Biochemist: The target is UPF0102 protein F2799_07665 from an Actinomycetes bacterium, possibly just one domain of it, and the binder is a nanobody. Residues are counted straight along each chain.
Target: MHRRAKLGQAGEDFALKHYETAGYSLVAQNARTRLGELDLIVTRPGVLVFVEVRTRRAGSSNPLESIDRRKALQVRRTAGQWLAANTTPSGISELRIDAVGITVDSSGHLASLECLEGAL
Starting nanobody: EVQLVESGGGTVQPGGSLRLSCEVSGTGFSIDRMGWDRQAPGKQRELVATIILGDEIVYADSVKGRFAISRDKDKNTVYLEMNNLKPEDTAVYYCDVVVLYVGSKTMTRSWGQGTQVTVSS

Structure prediction before any mutation:
Amino acid sequence: MHRRAKLGQAGEDFALKHYETAGYSLVAQNARTRLGELDLIVTRPGVLVFVEVRTRRAGSSNPLESIDRRKALQVRRTAGQWLAANTTPSGISELRIDAVGITVDSSGHLASLECLEGAL
Amino acid sequence: EVQLVESGGGTVQPGGSLRLSCEVSGTGFSIDRMGWDRQAPGKQRELVATIILGDEIVYADSVKGRFAISRDKDKNTVYLEMNNLKPEDTAVYYCDVVVLYVGSKTMTRSWGQGTQVTVSS
Repeated sequence: MHRRAKLGQAGEDFALKHYETAGYSLVAQNARTRLGELDLIVTRPGVLVFVEVRTRRAGSSNPLESIDRRKALQVRRTAGQWLAANTTPSGISELRIDAVGITVDSSGHLASLECLEGAL
Repeated sequence: EVQLVESGGGTVQPGGSLRLSCEVSGTGFSIDRMGWDRQAPGKQRELVATIILGDEIVYADSVKGRFAISRDKDKNTVYLEMNNLKPEDTAVYYCDVVVLYVGSKTMTRSWGQGTQVTVSS
């Protein structure tokens, strides 16, 4: 297993905890579609959120600097595919796509978390 | 506010065809997706077909090759051409759209009132 896969999973776990603390529940993690993979899908009453998670080691570049227009479009298309292929919980009337940037220190602990709601 | 006007349902014999339409009107939003869901008696609502931003089309497996979704580029109108209809296609068909209102960080999903399609001999 690659070192990046372990770092990425740690970032996703930190992001999930962030949303759980904010009152969201997990719908899916690392959900696959024909167009790609979605890092995190969470929900609260009335709202479904697709989350793109970017993880870096502390001291390197800002995790969210690497999200360009091409990646944002890819995430939106993949989210659309997931919506088409899956039954959403009843009562969902609002959809959102967030970007979360996470840095992790040399010991594997969370160094920073930046959440940009509706950024994508 | 977004408004949806559906039409085109009815009763046909097995093997028949129908064409559904849904006009999406209103101001102050952009459309992220347009499509059709259906709900048969006693079953959960399910996707039939949708057009996603960038003209990507998704069909449920049960309708591939028989149904065709399209849109009118001059209007916000989506069509569902249903061919070789089977009794299993009997359901209420709902226009299903997702819009992003100007200034909003969230997209809003709206359904129409539904139109009945009945396939019986």
How does the starting design sit?

Structural biologist: It covers a helix and a neighbouring strand of the target. From CDR1, binder Asp32 forms a salt bridge with target Arg76. In CDR2, Ile52 rests on Gly80, Leu53 on Arg76 and Val58 on Ala84, while Glu56 touches Leu35 and pairs with Arg77. CDR3 runs along the strand: Met107 and Arg109 make backbone-to-backbone hydrogen bonds with Leu95 and Ser93, and Thr106 lies against Glu94 and Arg96. One possible irritant is binder Lys64, close to target Arg34 with the same charge. The structures are models, and every gain, loss or tie we discuss is likewise a calculated estimate, not a measurement.

Biochemist: The first candidate carries Gly54→Leu + Glu56→Ala + Thr106→Gln. The first two are in CDR2, the third in CDR3. How does it fare?

Structural biologist: It comes out behind in the prediction, so the starting design remains the working design. Glu56 had its salt bridge with target Arg77 and its contact with Leu35, and Thr106 had Glu94 and Arg96; Gly54 had no steady partner. In the candidate, none of the three new side chains is placed with any certainty. Alanine can't carry a charge to Arg77, which may contribute, but the three changes can't be separated.

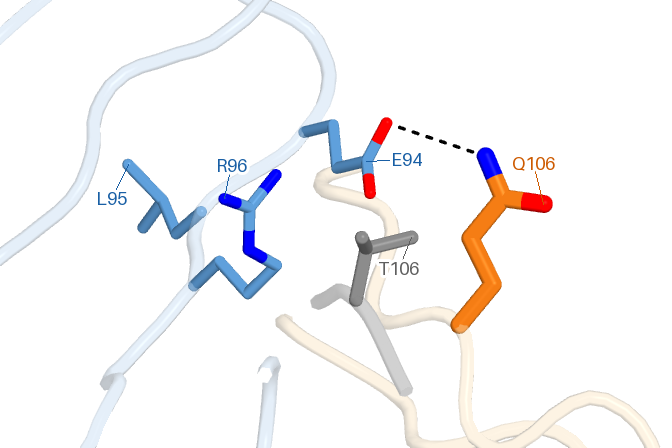
Close-up of Thr106→Gln near target Glu94, Leu95 and Arg96, with the old side chain gray, the new one orange and the target blue. Throughout, dashed lines are the polar contacts of just the one model drawn; some don't hold up in repeat predictions, and the text doesn't count them.

Biochemist: Next is a single mutation in CDR2, Val58→Gln, at the residue that rests on target Ala84.

Structural biologist: Predicted affinity decreases, and the working design stays as it was. Valine offers a small greasy surface to the alanine, whereas the modelled glutamine has no dependable position. A likely reason is that a polar side chain gains little from a nonpolar neighbour. Since this mutation is alone, the loss belongs to it.

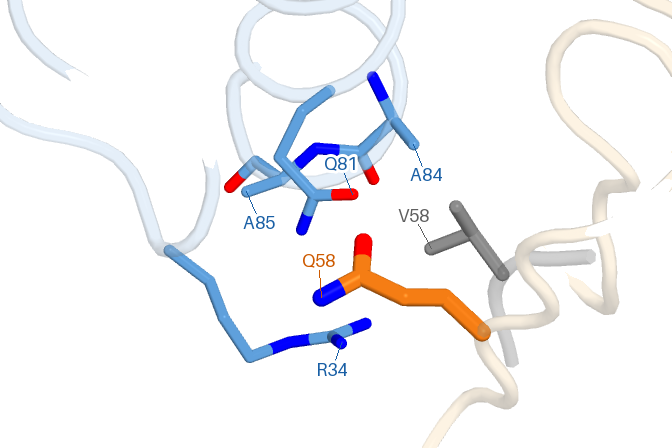
Close-up of Val58→Gln near target Arg34, Gln81, Ala84 and Ala85.

Biochemist: Then Lys105→Arg in CDR3, where the lysine only grazes target Leu95, Arg96, Glu117 and Gly118.

Structural biologist: This one ranks level with the working design, which is kept. The arginine side chain does pick up a hydrogen bond to the backbone of target Glu117, yet the prediction hardly moves. Both residues are long and positively charged, so the swap probably changes little at this edge.

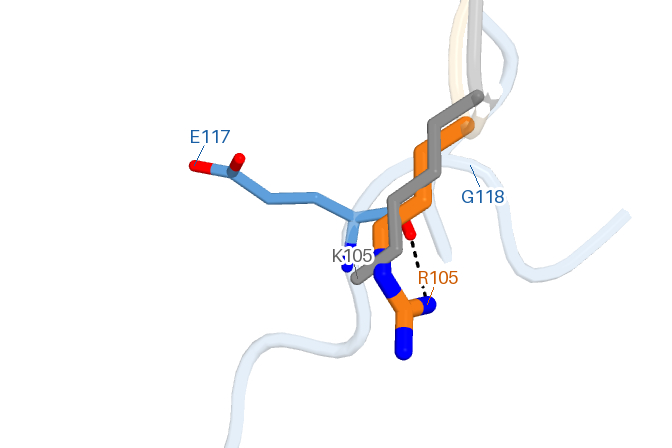
Close-up of Lys105→Arg near target Glu117 and Gly118.

Biochemist: The next candidate has Arg33→Phe in CDR1. The arginine makes only light contact with target Leu83 and Ala84. What does phenylalanine do there?

Structural biologist: Predicted affinity increases by a large margin, and this candidate becomes the working design. Phe33 now sits firmly against Leu83 and Ala84. Nearby, Ile52 also reaches Gln81 and Leu53 also reaches Arg77, though Thr106 gives up its contact with Glu94. The probable reason is polarity: an aromatic ring suits this nonpolar patch better than a charged side chain does.

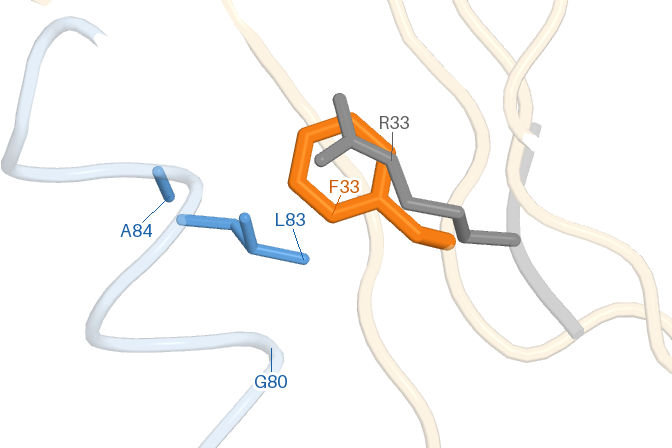
Close-up of Arg33→Phe near target Gly80, Leu83 and Ala84.

Biochemist: Building on Phe33, we have Glu56→Asp + Leu100→Gln + Thr106→Ser, one in CDR2 and two in CDR3.

Structural biologist: The trio is predicted to strengthen binding, and it is carried forward as the new working design. Gln100 forms a hydrogen bond with target Arg76, which Leu100 had only brushed. Ser106 hydrogen-bonds to Glu94 and lies against it, where Thr106 had leaned on Arg96. On the debit side, Asp56 has a looser hold on Leu35 than Glu56 had, and Arg109 loses a hydrogen bond to Thr88. The new polar contacts may account for the gain, but no single mutation can claim it.

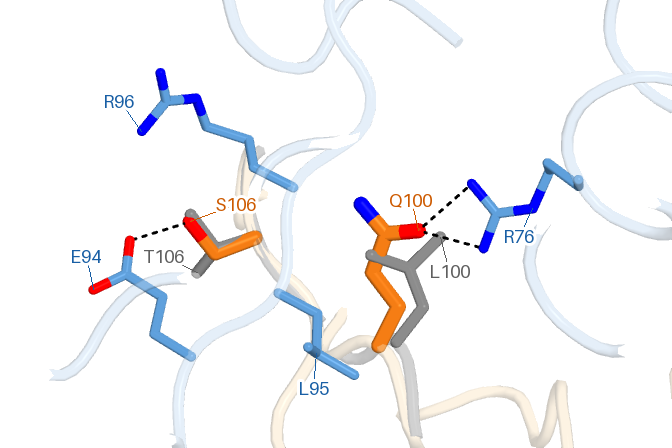
Close-up of Thr106→Ser and Leu100→Gln near target Arg76, Glu94, Leu95 and Arg96.

Biochemist: Now Asp32→Asn in CDR1, with Ser106→Thr + Thr108→Gln in CDR3.

Structural biologist: This candidate ranks lower, so the working design is unchanged. Asp32 held target Arg76 through a salt bridge; Asn32 merely grazes it. Thr106 turns back to Arg96 and drops the hydrogen bond to Glu94, and Gln108 adds only light contact with Ser93 and Glu94. Losing the negative charge opposite an arginine is a plausible cost, though the changes at 106 and 108 came with it.

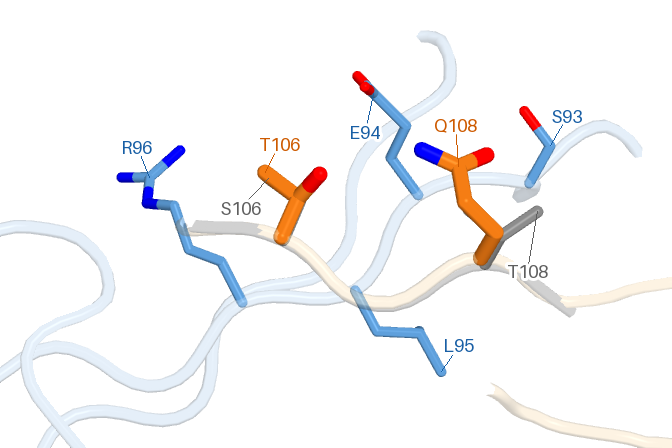
Close-up of Ser106→Thr and Thr108→Gln near target Ser93, Glu94, Leu95 and Arg96.

Biochemist: What about Ser30→Thr, in CDR1 but without a steady target contact?

Structural biologist: The prediction shows essentially no difference, and the working design stands. Threonine finds no steady partner either. Two small, polar side chains away from the target would be expected to behave alike.

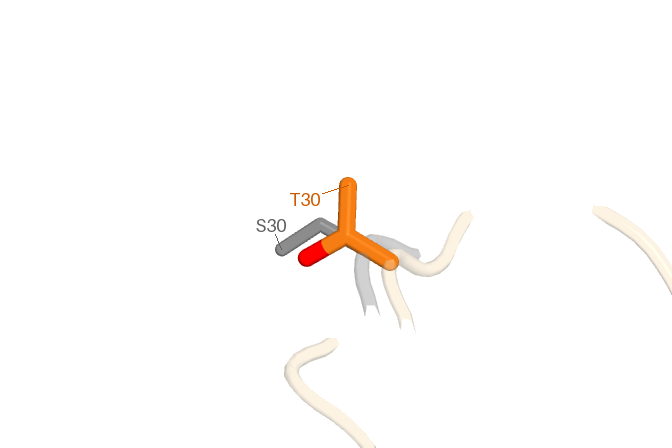
Close-up of Ser30→Thr, with no target residue close enough to be drawn.

Biochemist: The following candidate combines Thr50→Asp + Asp56→Asn in CDR2 with Ser106→Asn in CDR3.

Structural biologist: It falls far behind in the prediction and is set aside. Thr50 had been resting on target Ala84, Asp56 lightly touching Leu35, and Ser106 bonded to Glu94. The model can't settle any of the three replacements. Putting a charge beside Ala84 is a reasonable suspect, but the shared loss can't be assigned to one position.

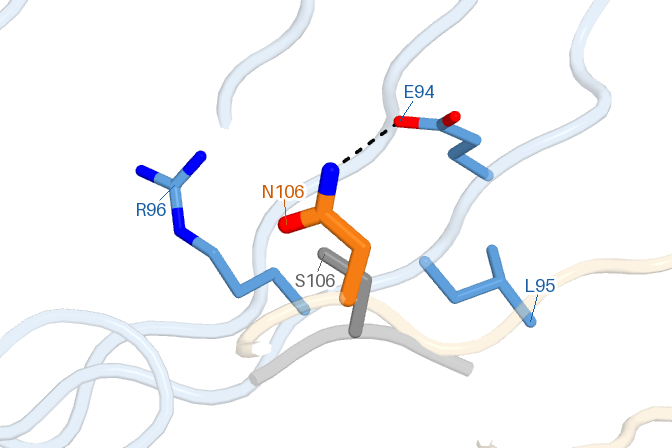
Close-up of Ser106→Asn near target Glu94, Leu95 and Arg96.

Biochemist: Met107→Leu comes next, in the stretch of CDR3 that pairs with the target strand.

Structural biologist: Predicted binding is about the same, so the working design holds its place. The backbone hydrogen bonding with target Leu95 survives, as does the side chain's contact with Leu95; only the contact with Ile97 goes. Leucine is similar to methionine in size and greasiness, which probably explains the tie.

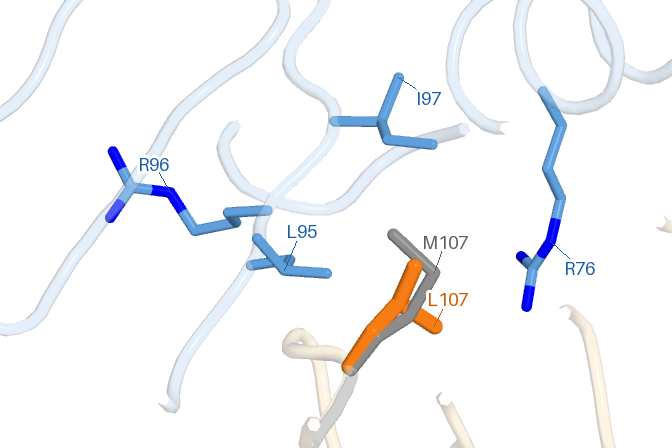
Close-up of Met107→Leu near target Arg76, Leu95, Arg96 and Ile97.

Biochemist: Another CDR2 set: Thr50→Val + Asp56→Trp + Val58→Ile.

Structural biologist: Overall, the prediction is neutral, and the working design is retained. Trp56 lies against target Leu35, which Asp56 only touched. Val50, however, has a weaker hold on Ala84 than Thr50 had, and Ile58 moves from Ala84 to Gln81. Elsewhere, Phe33 gains Gly80, Asp37 gains Thr87, and the Arg109 side chain hydrogen-bonds to the backbone of Leu83. Gains and losses may cancel; the contacts alone don't show why the extra ones bring no predicted benefit.

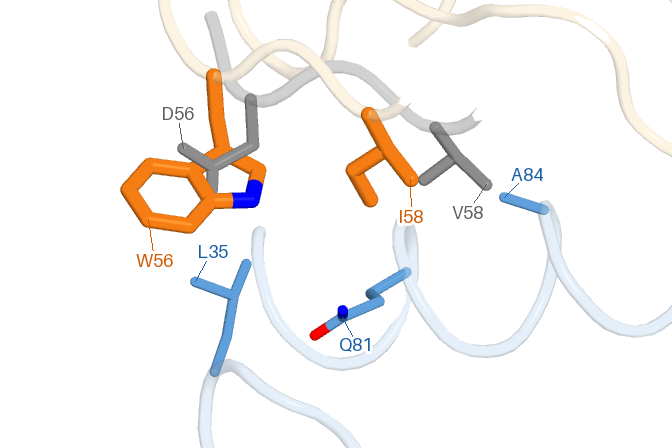
Close-up of Asp56→Trp and Val58→Ile near target Leu35, Gln81 and Ala84.

Biochemist: Now Leu53→Tyr in CDR2 + Ser106→Lys + Met107→Trp in CDR3.

Structural biologist: This set is predicted to weaken binding severely, and the working design stays. That is surprising on contacts alone. Lys106 forms a salt bridge with target Glu94, and Trp107 keeps the backbone pairing with Leu95 while spreading over Arg76, Ala79, Leu83, Leu95 and Ile97. But Tyr53 swaps Arg76 and Arg77 for Leu73, Phe33 loses Ala84, and Val98 loses Leu95. Perhaps the bulky tryptophan disturbs its neighbours; the combination doesn't let us prove it.

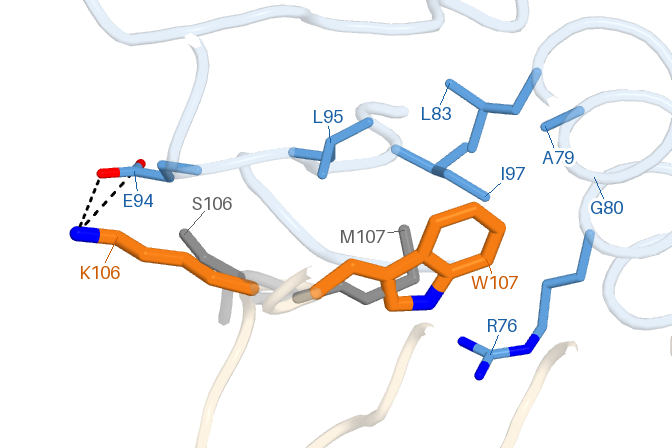
Close-up of Met107→Trp and Ser106→Lys near target Arg76, Ala79, Gly80, Leu83, Glu94, Leu95 and Ile97.

Biochemist: Next, Ile52→Leu + Leu53→Thr in CDR2, with Ser106→Thr in CDR3.

Structural biologist: The candidate comes out behind, and nothing is carried forward. Leu52 keeps Ile52's contacts with target Gly80 and Gln81. Thr53 trades Arg76 and Arg77 for Leu73, while Thr106 leaves Glu94 for Arg96. Phe33 also loses Ala84. The shorter side chain at 53 may cover less of the arginines, but the change at 106 could matter as well.

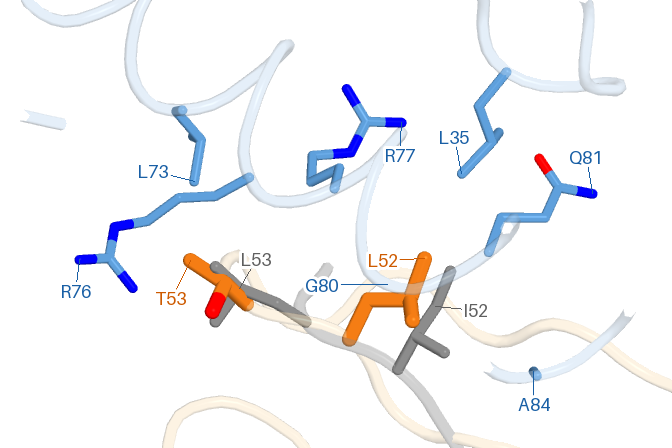
Close-up of Ile52→Leu and Leu53→Thr near target Leu35, Leu73, Arg76, Arg77, Gly80, Gln81 and Ala84.

Biochemist: Then Phe33→Pro in CDR1, Leu53→Phe in CDR2 and Ser106→Thr in CDR3, all together.

Structural biologist: Predicted affinity decreases sharply, leaving the working design in place. Pro33 only skims target Gly80, where Phe33 had held Leu83 and Ala84. Phe53 shifts to Leu73, and Thr106 touches both Glu94 and Arg96 without the serine's hydrogen bond. Val58 loses Ala84, and Arg109 loses its backbone pairing with Ser93. New contacts from Ile52 to Arg77, Met107 to Arg96 and Arg109 to the backbone of Leu83 don't rescue the prediction. Losing the aromatic ring at 33 is a likely contributor, not an isolated cause.

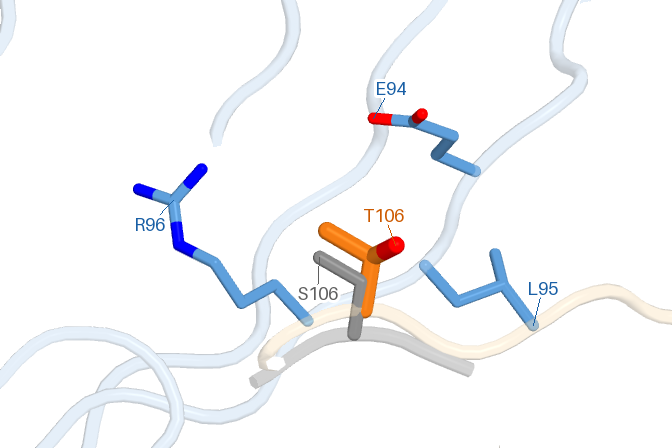
Close-up of Ser106→Thr near target Glu94, Leu95 and Arg96.

Biochemist: Leu53→Asp is a single mutation. It places an acid near target Arg76 and Arg77. Does the charge matter?

Structural biologist: The mutation is expected to hurt binding badly, so the working design keeps Leu53. Asp53 has only slight contact with Leu73 and Arg77, and no salt bridge appears. Phe33 exchanges Ala84 for Gly80, and Arg109 gains a hydrogen bond to Thr88. The likely lesson is that opposite charge nearby doesn't make up for the lost bulk of leucine, which lay along both arginines.

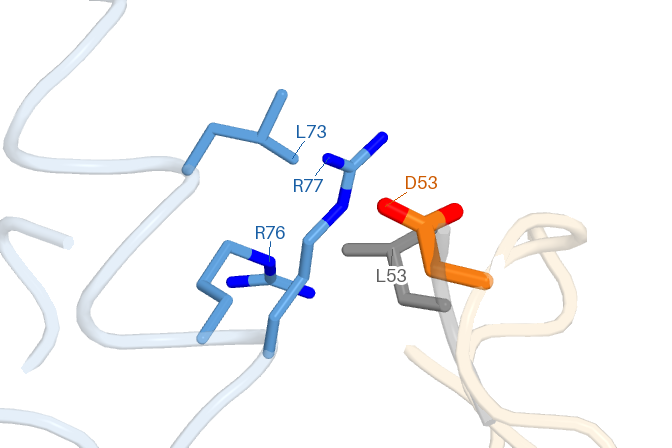
Close-up of Leu53→Asp near target Leu73, Arg76 and Arg77.

Biochemist: Three adjacent CDR2 positions now change: Ile52→Tyr + Leu53→Met + Gly54→Asn.

Structural biologist: The candidate ranks far lower, and the working design is untouched. Ile52 had sat on target Gly80 and Gln81, Leu53 on Arg76 and Arg77, and Gly54 had brushed Arg77. None of the replacements has a trustworthy position. Tyrosine may be too large beside Gly80, but with three neighbours altered that stays a guess.

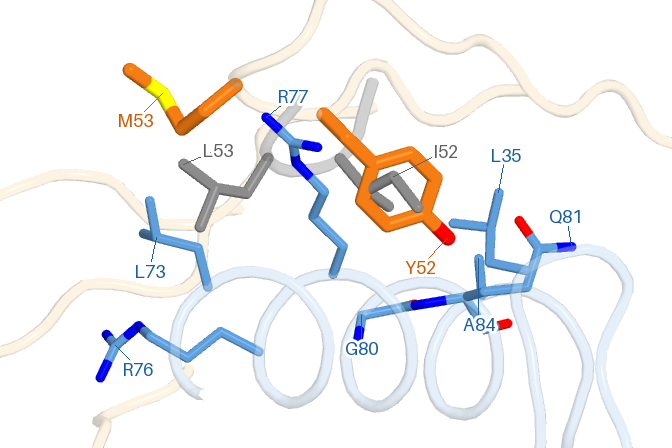
Close-up of Ile52→Tyr and Leu53→Met near target Leu35, Leu73, Arg76, Arg77, Gly80, Gln81 and Ala84, with the variant laid onto the earlier design's pose.

Biochemist: Next is Phe33→Arg in CDR1 + Gly54→Val + Val58→Phe in CDR2.

Structural biologist: It is predicted to bind less well, and the working design remains. Arg33 has just a light touch on target Gly80 and Leu83, Val54 has no steady contact, and Phe58 leaves Ala84 for Leu35. The return of a charged side chain to the nonpolar patch fits the loss, though the other two mutations may share in it.

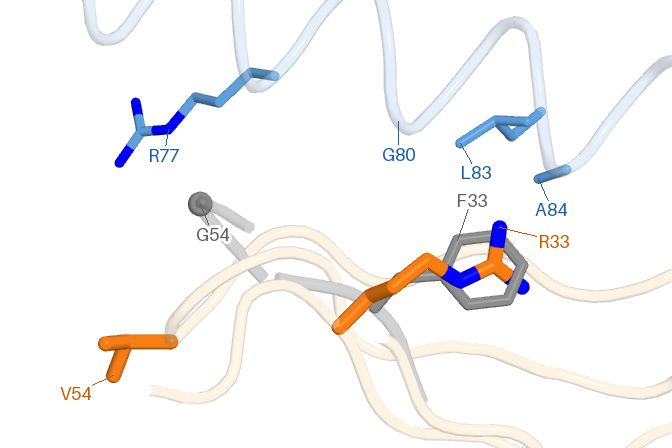
Close-up of Phe33→Arg and Gly54→Val near target Arg77, Gly80, Leu83 and Ala84.

Biochemist: Lys105→Arg again, this time on the current working design.

Structural biologist: Once more the prediction barely shifts, and the lysine stays. Either side chain makes only loose contact with target Arg96, Glu117 and Gly118. Keeping the positive charge at this edge probably keeps the behaviour too.

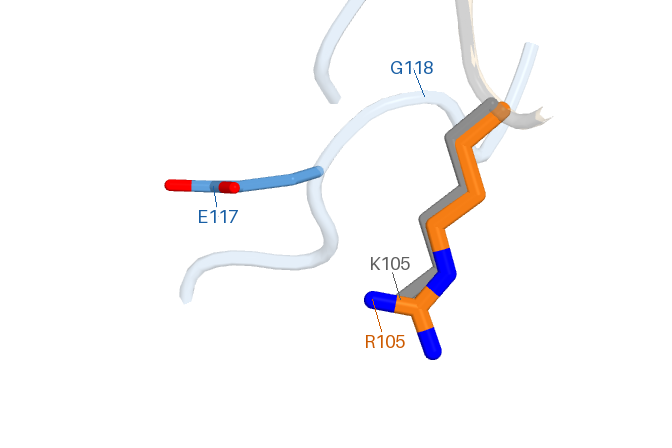
Close-up of Lys105→Arg near target Glu117 and Gly118.

Biochemist: And Ser30→Thr + Phe33→Arg in CDR1, with Ser106→Thr in CDR3?

Structural biologist: Predicted affinity drops by a large margin, so the working design is kept. Thr30 is as detached from the target as Ser30. Arg33 has a much weaker hold on target Leu83 and Ala84 than Phe33, and Thr106 contacts Glu94 and Arg96 but lacks the serine's hydrogen bond. The loss of the ring is the likeliest main cost, since the same exchange made alone in the other direction brought a large predicted gain.

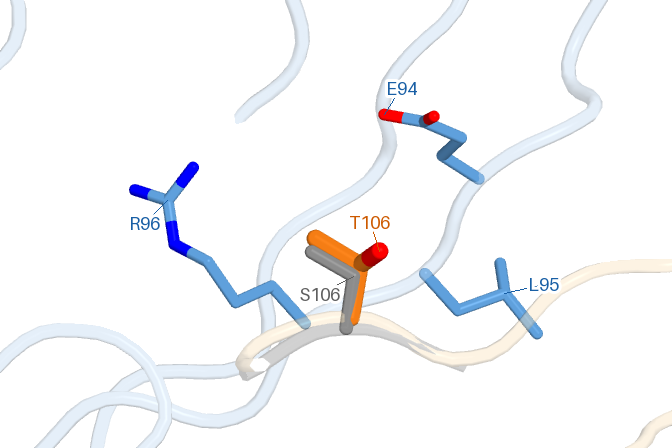
Close-up of Ser106→Thr near target Glu94, Leu95 and Arg96.

Biochemist: So which design ends up on top, and how does it differ from the start?

Structural biologist: The best is the working design itself, with Arg33→Phe + Glu56→Asp + Leu100→Gln + Thr106→Ser. It is predicted to bind far better than the starting design, with moderate confidence in the modelled interface.
Final design: EVQLVESGGGTVQPGGSLRLSCEVSGTGFSIDFMGWDRQAPGKQRELVATIILGDDIVYADSVKGRFAISRDKDKNTVYLEMNNLKPEDTAVYYCDVVVQYVGSKSMTRSWGQGTQVTVSS

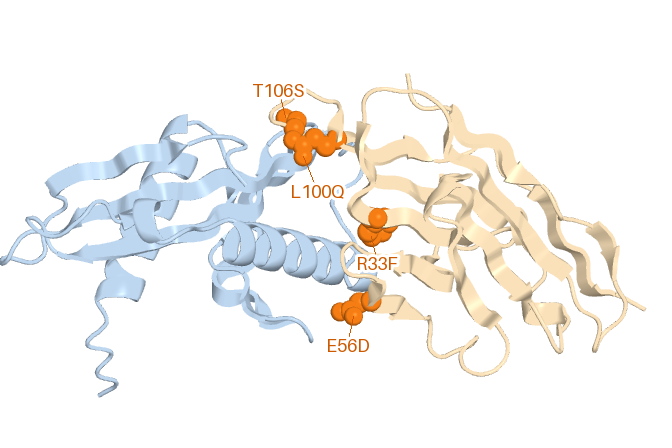
The whole final complex, with the target pale blue, the binder pale orange and the side chains that differ from the start as orange spheres.

Biochemist: What, then, does this target want from a binder?

Structural biologist: The predictions favor an aromatic, nonpolar side chain at binder position 33, against target Leu83 and Ala84. Phenylalanine has the clearest support; arginine and proline are best avoided. Position 58 favors a modest greasy residue such as valine over glutamine. Isoleucine was tolerated within a neutral set, while phenylalanine appeared only in a losing one.

Position 53 favors leucine, lying along Arg76 and Arg77. Aspartate is clearly disfavored, and tyrosine, threonine, phenylalanine and methionine appeared only in losing combinations. Ile52 is worth keeping beside Gly80 and Gln81, although its replacements were never tested alone. The same caution applies to Gly54 and to keeping a charge away from position 50.

Around the charged residues, Asp32 suits Arg76, and Gln100 can add a hydrogen bond there. Ser106 can bond to Glu94. Support for these three comes from combinations, so it is suggestive rather than settled. At 107, a medium-sized greasy residue fits beside the Leu95 strand: methionine and leucine rank alike, while tryptophan appeared only in a set that fell far behind.

Positions 30 and 105 offer little leverage for the conservative swaps tried. The broader lesson is to match the nonpolar patch first, then add polar contacts where a partner is within reach. A longer list of contacts doesn't guarantee a better predicted binder.